Side-chain swaps in a nanobody designed against MoaD

An aspartate on a loop of the target lies against the CDR2 loop of the starting nanobody, with other polar residues and a short helix close by. The target is the molybdopterin synthase subunit MoaD from an unclassified Nocardiopsis. Nothing here was measured: all structures and outcomes come from computational prediction.

Target sequence: MRVTVHLTSVLRVDAEGATHVPLEVEDGTELRGVLDALAARHPGLDRRIRDEQGALRRYVNVFVDQDECRSVGGLEAPVHDGSDVRLLPSVAGG

Starting nanobody: QVQLQESGGGLVQAGGSLRLSCAASERDFSKYAMGWFRQGPGKEREFAAAISASGYYTYYADSVKGRFTISRDNDKNTVYLQMNSLKPDDTAVYYCAAVYAGRYIDYRRESEYKYWGQGTQVTVSS

Modelled complex:
């Protein structure tokens, strides 16, 4: 299935300027699997998103389409074909 | 301000079906999670069902799981509750509720929801 990760300007530095990262992942993949695929493509980006234990950093909000991920399972949230995953560092802090 | 209007309530025999609708007056309807709550005679209002803003994630109270189906049509700014295999205990006023999905939401918790409809009566006769 195809998933597109959308990056804010602060994250594009660690993704060679990309605004969108299209990814191909297995059907039934959860958000963790999407972020793992992203990290394989842009390893420096993952350090901005997850800590050394692989947990989402507290100040990073991730949306699966219109849903904030922690409301729908966090890293275990199911993702569907054609999902837009948005990475929003420091959204709560501004 | 989000304004919500429920419809589709009425009298139905036990074992029957009914579909509730809730129309929203919000241009950004797709950014709101929606819930259905109900209040039976002499009871506190309780959670029945909820649907995430994307429509991809749904939640049900144990008492209605397998019988009720929540859905949404973002083009029509409407959320639906399909109620099958109705029982007399399903008799209640059913309320539509909405909350902005820009942050963490506990979908089952009444206090999460900021906007409420006026309710529609569902009566299930034996």
């Amino acid at each position: 299935m195809r998933v597109t990760v959308h990056l804010t300007s602060v994250l594009r530095v660690d993704a060679e300027g990309a605004t969108h990262v299209p990814l191909e992942v297995e059907d039934g993949t959860e958000l963790r699997g999407v972020l793992d695929a992203l990290a394989a493509r842009h390893p420096g980006l993952d350090r901005r998103i997850r800590d050394e234990q692989g947990a989402l950093r507290r100040y990073v909000n991730v949306f699966v389409d219109q849903d904030e991920c922690r409301s729908v399972g966090g890293l275990e949230a199911p993702v569907h074909d054609g999902s837009d995953v948005r990475l929003l560092p420091s959204v709560a802090g501004g | 301000q989000v304004q919500l209007q429920e419809s589709g309530g009425g009298l139905v025999q036990a074992g029957g079906s009914l579909r509730l609708s809730c129309a929203a007056s919000e241009r950004d309807f797709s950014k709101y999670a929606m819930g259905w709550f109900r209040q039976g005679p002499g009871k506190e209002r309780e959670f029945a069902a909820a649907i995430s803003a994307s429509g991809y994630y749904t939640y049900y109270a144990d008492s209605v799981k397998g019988r009720f189906t929540i859905s949404r049509d973002n083009d029509k700014n409407t959320v639906y509750l399909q109620m099958n295999s109705l029982k007399p205990d399903d008799t209640a006023v059913y309320y539509c509720a909405a909350v902005y999905a820009g942050r963490y939401i506990d979908y089952r918790r009444e206090s999460e929801y900021k906007y409420w409809g006026q309710g529609t009566q569902v009566t299930v006769s034996s």

Residues are numbered sequentially along each chain, without an antibody numbering scheme. The aspartate is target D67, and it hydrogen-bonds with binder S52, the backbone of A53, and both the side chain and backbone of S54. Also in CDR2, Y56 rests on target H80, while Y57 lies against target D67, V72 and P78 and bonds to the P78 backbone. CDR3 meets the helix: the backbones of binder R103 and I105 bond to target S71, Y104 covers R70 and S71, and Y107 covers S71 and V72. Every swap is in the binder. Each variant is built on and compared with the reference, the best design up to that point.

S54R scores far below the starting design, which remains the reference. The serine holds target D67 through its hydroxyl and backbone, whereas the arginine variant has no reliable docked arrangement. Arginine might seem a natural partner for aspartate, but its long side chain probably cannot reproduce the close fit of a serine.

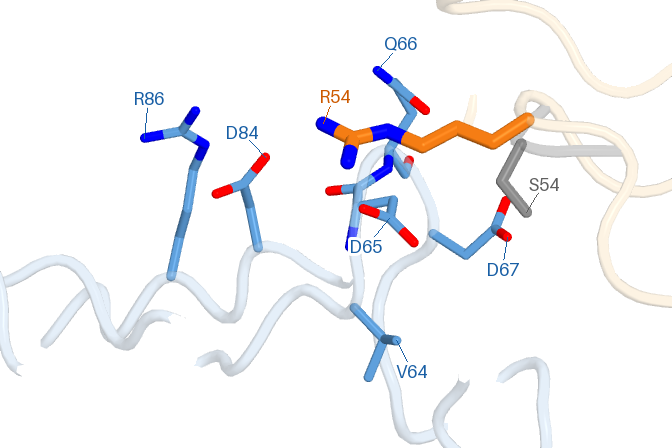
S54R laid onto the earlier pose near target Q66 and D67, with the old side chain in gray, the new one in orange and target residues in blue. Throughout, dashed lines are the polar contacts of just the one model drawn; the discussion ignores those that don't recur across predictions.

K31L+Y104R+K114D is predicted to strengthen binding and becomes the reference. In CDR1, L31 grazes target Q66, where the lysine had no lasting contact. In CDR3, R104 still lies against target R70 but gives up the tyrosine's packing on S71, and position 114 stays off the target. These contacts do not explain the gain, and no single swap can be credited.

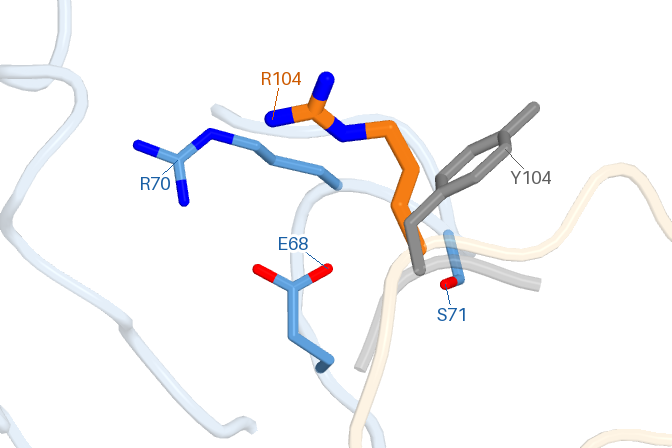
Y104R with target E68, R70 and S71.

With S54N+A101L+I105L, predicted binding is much weaker, and the swaps are discarded. In the reference, S54 bonds to target D67, A101 brushes F63, Q66 and E68, and the I105 backbone bonds to S71. The variant cannot be placed with confidence. Larger side chains at 54 and 101 may crowd the interface, although the three effects cannot be separated.

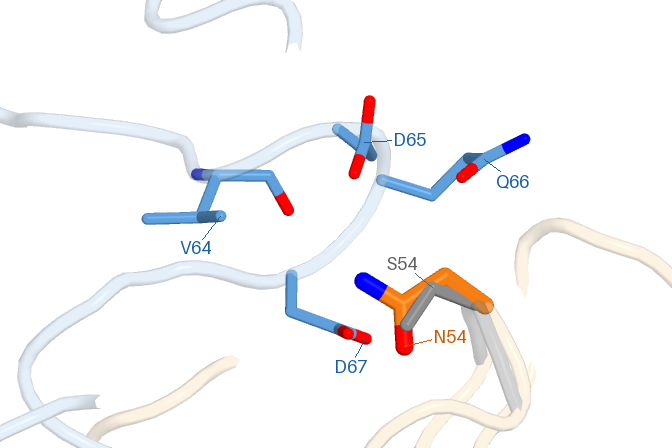
S54N laid onto the earlier pose, beside target D65, Q66 and D67.

Y100D scores above the reference and is carried forward. Neither tyrosine nor aspartate at this CDR3 position keeps a contact with the target, so the interface offers no direct explanation. An effect on the shape of the loop is possible.

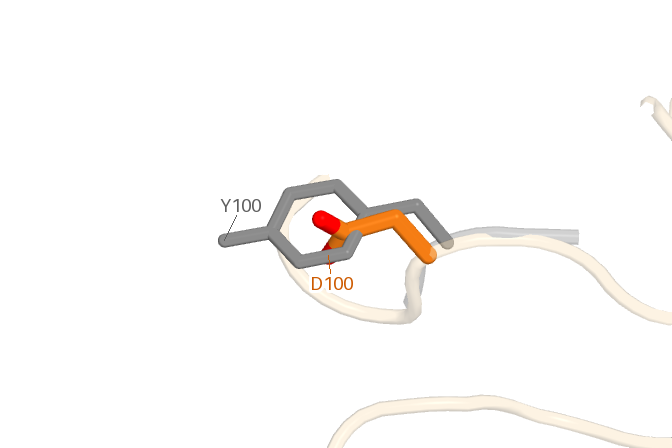
Y100D, with no target residue near enough to be drawn.

S52N+Y56T+G102I is predicted to destabilize the complex severely and is set aside. Beforehand, S52 bonds to target D67, Y56 both packs and hydrogen-bonds with H80, and G102 lightly meets F63 and E68. Afterwards, no dependable binding mode remains. Threonine has less reach than tyrosine, and the other swaps add bulk near the target, so any of them could contribute.

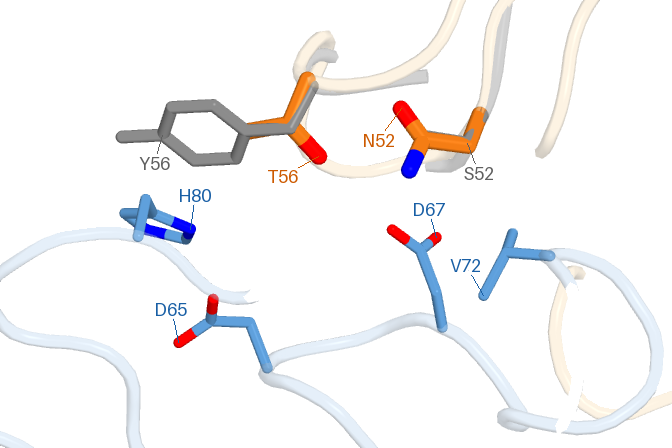
Y56T and S52N laid onto the earlier pose, with target D65, D67, V72 and H80.

For S52T, computed binding goes down sharply, and serine stays. The hydrogen bond from S52 to target D67 gives way to a complex whose geometry is uncertain. Threonine keeps the hydroxyl and adds only a methyl group, which suggests that this position has little room for a branch or needs its hydroxyl at a particular angle.

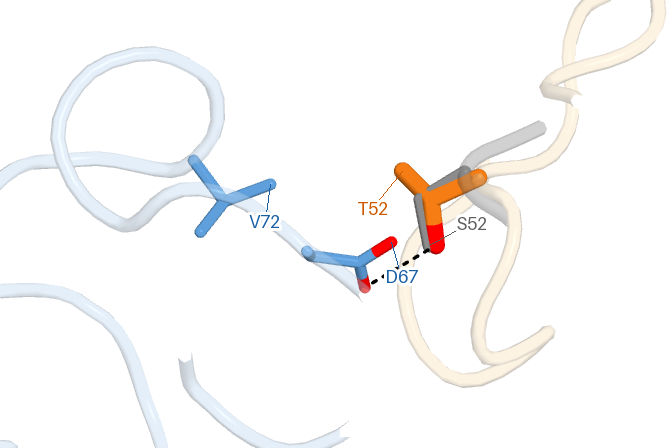
S52T beside target D67 and V72.

S54W+G102Y+R104W scores far below the reference and is dropped. Large rings replace the serine that bonds to target D67, the glycine near F63 and E68, and the arginine against R70, and the nanobody no longer docks convincingly. The result fits a need for a small residue at 54, without showing how the CDR3 swaps would fare alone.

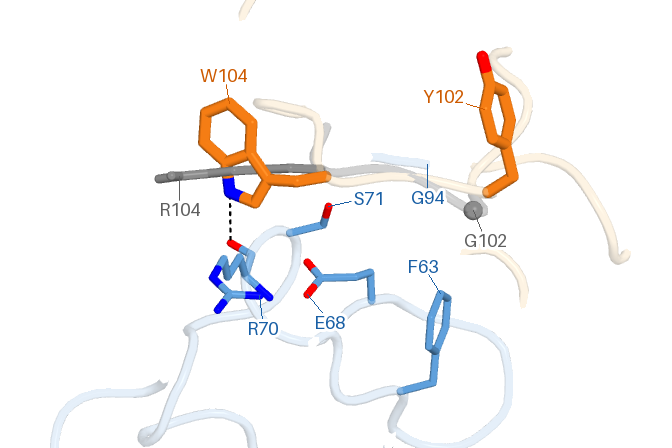
R104W and G102Y with target F63, E68, R70 and S71.

S54D+Y56L+R104N is predicted to weaken binding greatly, leaving the reference in place. The binder starts with S54 on target D67, Y56 on H80 and R104 on R70, and ends without a trustworthy pose. Aspartate at 54 would set a negative charge against D67 and remove a hydrogen-bond donor. That is a plausible cause, though the accompanying swaps may share in the loss.

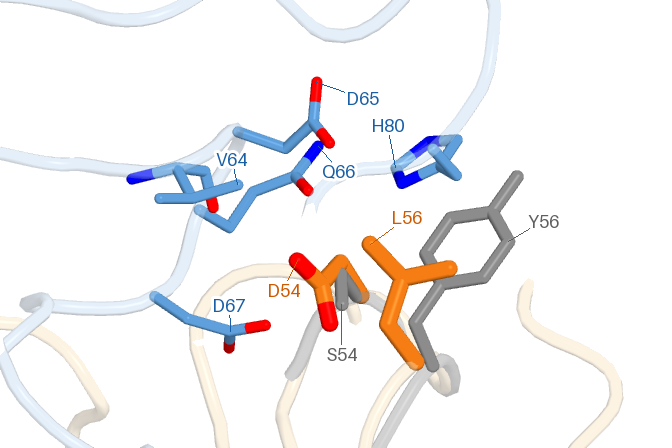
S54D and Y56L laid onto the earlier pose, near target D65, D67 and H80.

L31E+Y107L is predicted to stabilize the complex, and both swaps enter the reference. Locally, contact shrinks: E31 loses the leucine's light touch on target Q66, and L107 only skims S71, where tyrosine packed against S71 and V72. Elsewhere, binder A101 gains a backbone-to-backbone hydrogen bond with target E68, and R104 gains hydrogen bonds to N61 and the R58 backbone. A smaller residue at 107 may let CDR3 settle differently, but neither swap is tested alone.

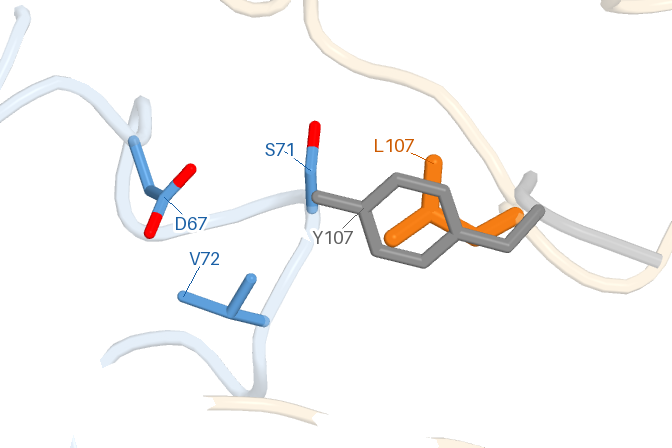
Y107L with target D67, S71 and V72.

Predicted binding is weaker with R104E, so arginine is retained. In the current reference, R104 bonds to target N61 and the R58 backbone, packs against E68 and R70, and forms a salt bridge with E68, despite the nearby positive charge of R70. Glutamate keeps only the packing on R70, and the backbone bond between binder A101 and target E68 disappears too. Pairing with E68 and donating hydrogen bonds appear to matter more here than complementing the charge of R70.

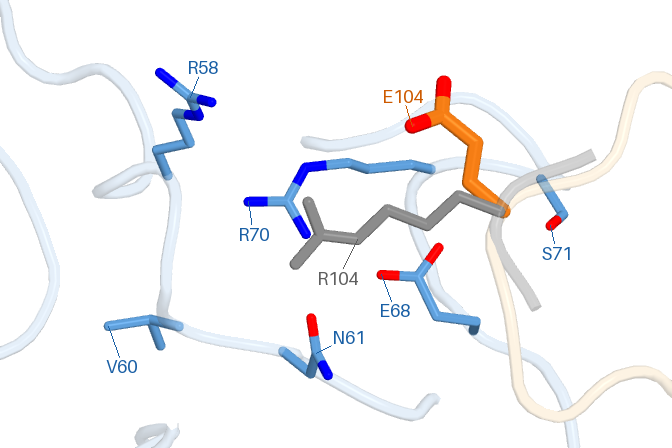
R104E among target R58, N61, E68 and R70.

E31K+R104E scores below the reference and is not kept. Position 31 makes no lasting contact with either charge. E104 again keeps only its packing on target R70, this time with its negative charge close to E68, and binder A101 again loses its backbone bond. The resemblance to R104E alone points to position 104 as the likely cause.

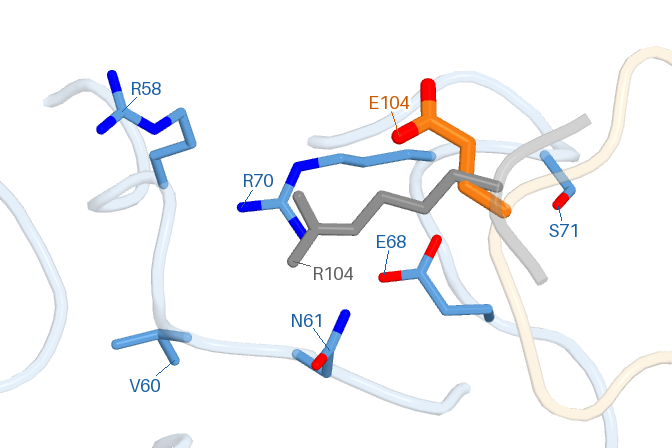
R104E in the variant that also carries E31K, with target N61, E68 and R70.

With S52V+A101T, computed binding goes down steeply, and the reference stands. S52 had bonded to target D67 and the A101 backbone to E68, but the variant finds no credible position on the target. Valine has the branch of threonine and no hydroxyl, so the loss agrees with the earlier results at 52. The effect of A101T itself remains unknown.

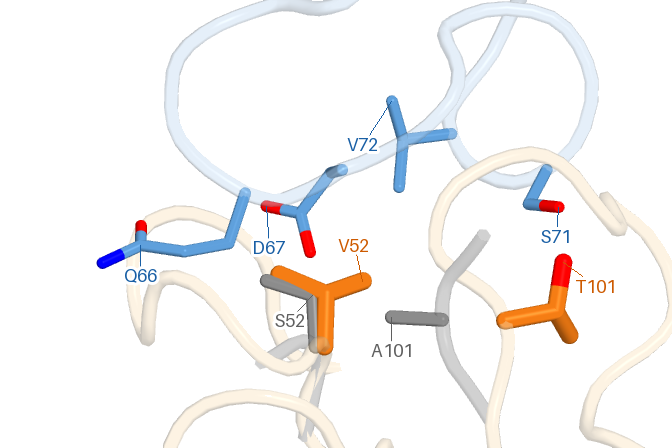
S52V and A101T laid onto the earlier pose, with target Q66, D67, S71 and V72.

E31S leaves predicted binding essentially unchanged, and the reference keeps E31. Neither residue holds a contact with the target. Binder R104 picks up a hydrogen bond to the backbone of target V60, with no evident benefit. A negative charge at 31 therefore seems unnecessary.

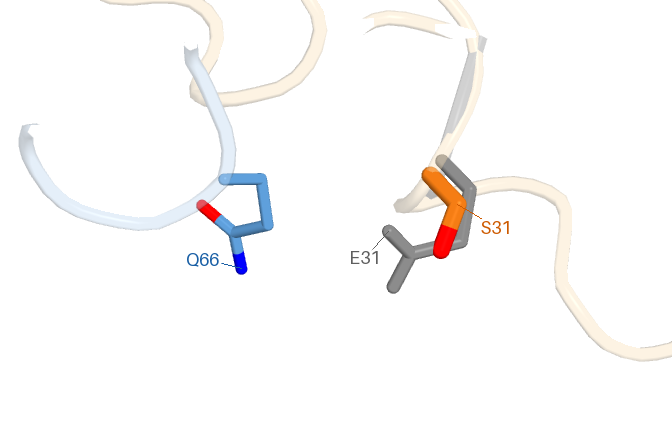
E31S near target Q66.

Computed binding goes up with E112D, which becomes the reference. The swap shortens a CDR3 side chain by a methylene group and preserves its charge. Position 112 has no stable contact with the target before or after, so the contacts leave this gain unexplained.

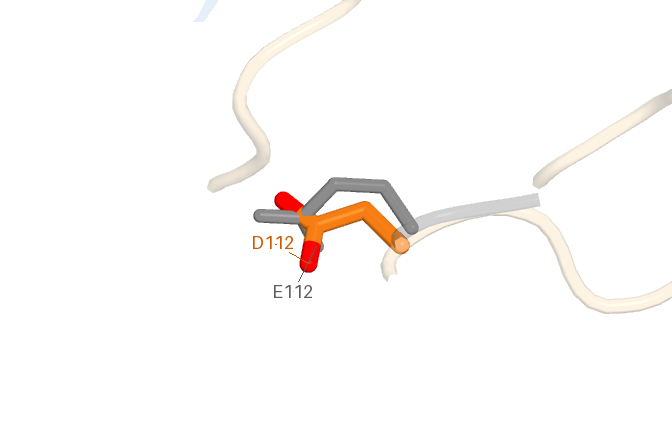
E112D, with no target residue within drawing range.

Y56Q+R103I scores far below the reference and is discarded. Y56 had rested on target H80 and the R103 backbone had bonded to S71, whereas the variant's placement is unreliable. Glutamine lacks a ring to lay against the histidine, and a branched isoleucine could distort the backbone at 103. Either or both may be responsible.

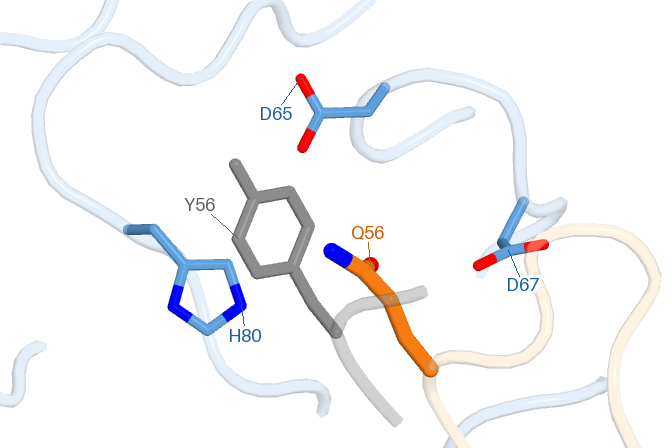
Y56Q with target D65, D67 and H80.

L107I is predicted to weaken binding, and leucine stays. Both isomers make only marginal contact with target S71, so the contacts do not distinguish them. Branching closer to the backbone may suit this part of CDR3 less well.

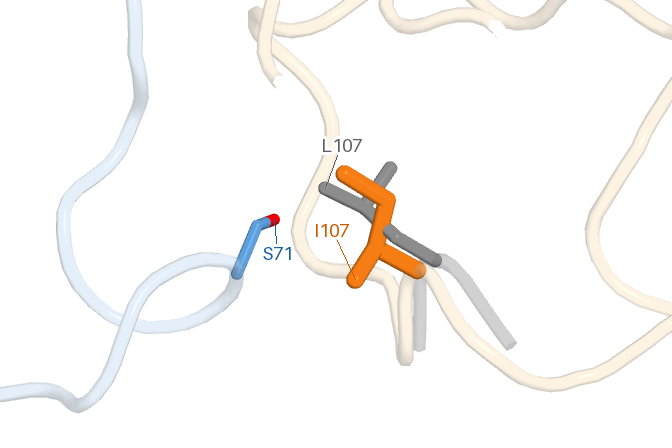
L107I next to target S71.

Y56R is predicted to destabilize the complex and is not adopted. Arginine preserves the tyrosine's packing against target H80 and adds packing and a salt bridge with D65, yet the added contacts bring no net gain. A rigid aromatic ring may fit H80 better, and a salt bridge exposed to water often contributes little.

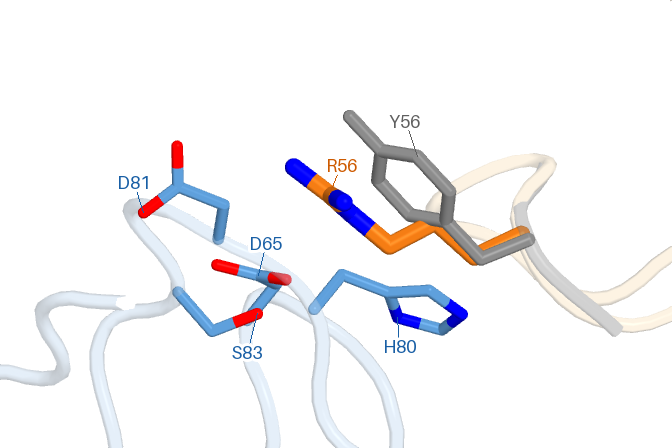
Y56R with target D65 and H80.

The best design is the reference established by E112D. It differs from the start by K31E+Y100D+Y104R+Y107L+E112D+K114D, scores far above it, and has a confidently predicted interface.

Final nanobody: QVQLQESGGGLVQAGGSLRLSCAASERDFSEYAMGWFRQGPGKEREFAAAISASGYYTYYADSVKGRFTISRDNDKNTVYLQMNSLKPDDTAVYYCAAVDAGRRIDLRRESDYDYWGQGTQVTVSS

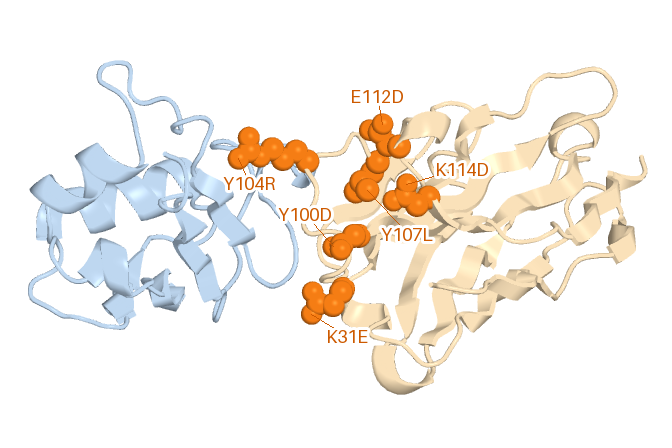
The final complex, with the target in pale blue, the binder in pale orange and the side chains that differ from the start as orange spheres.

The predictions favor a binder that surrounds target D67 with small hydrogen-bond donors: serines at 52 and 54, together with the backbone of 53 and 54. Even threonine at 52 is poorly tolerated, as is arginine at 54, and every variant that alters either serine loses its pose. Tyrosine is preferred at 56, against target H80. Y57 keeps its place on D67, V72 and P78, although no swap tests it.

In CDR3, the predictions favor arginine at 104, where it pairs with target E68 and bonds to N61 and the backbones of R58 and V60. Glutamate there is best avoided despite the nearness of R70. The backbone of binder A101 holds target E68, and those of R103 and I105 hold S71. Keeping these residues and G102 is prudent, though they are changed only alongside other swaps. Leucine is preferred to isoleucine at 107, and aspartates at 100 and 112 improve predicted binding without steady contact with the target. Overall, the modelled site favors a close fit of small polar groups and backbone, and disfavors added bulk around D67.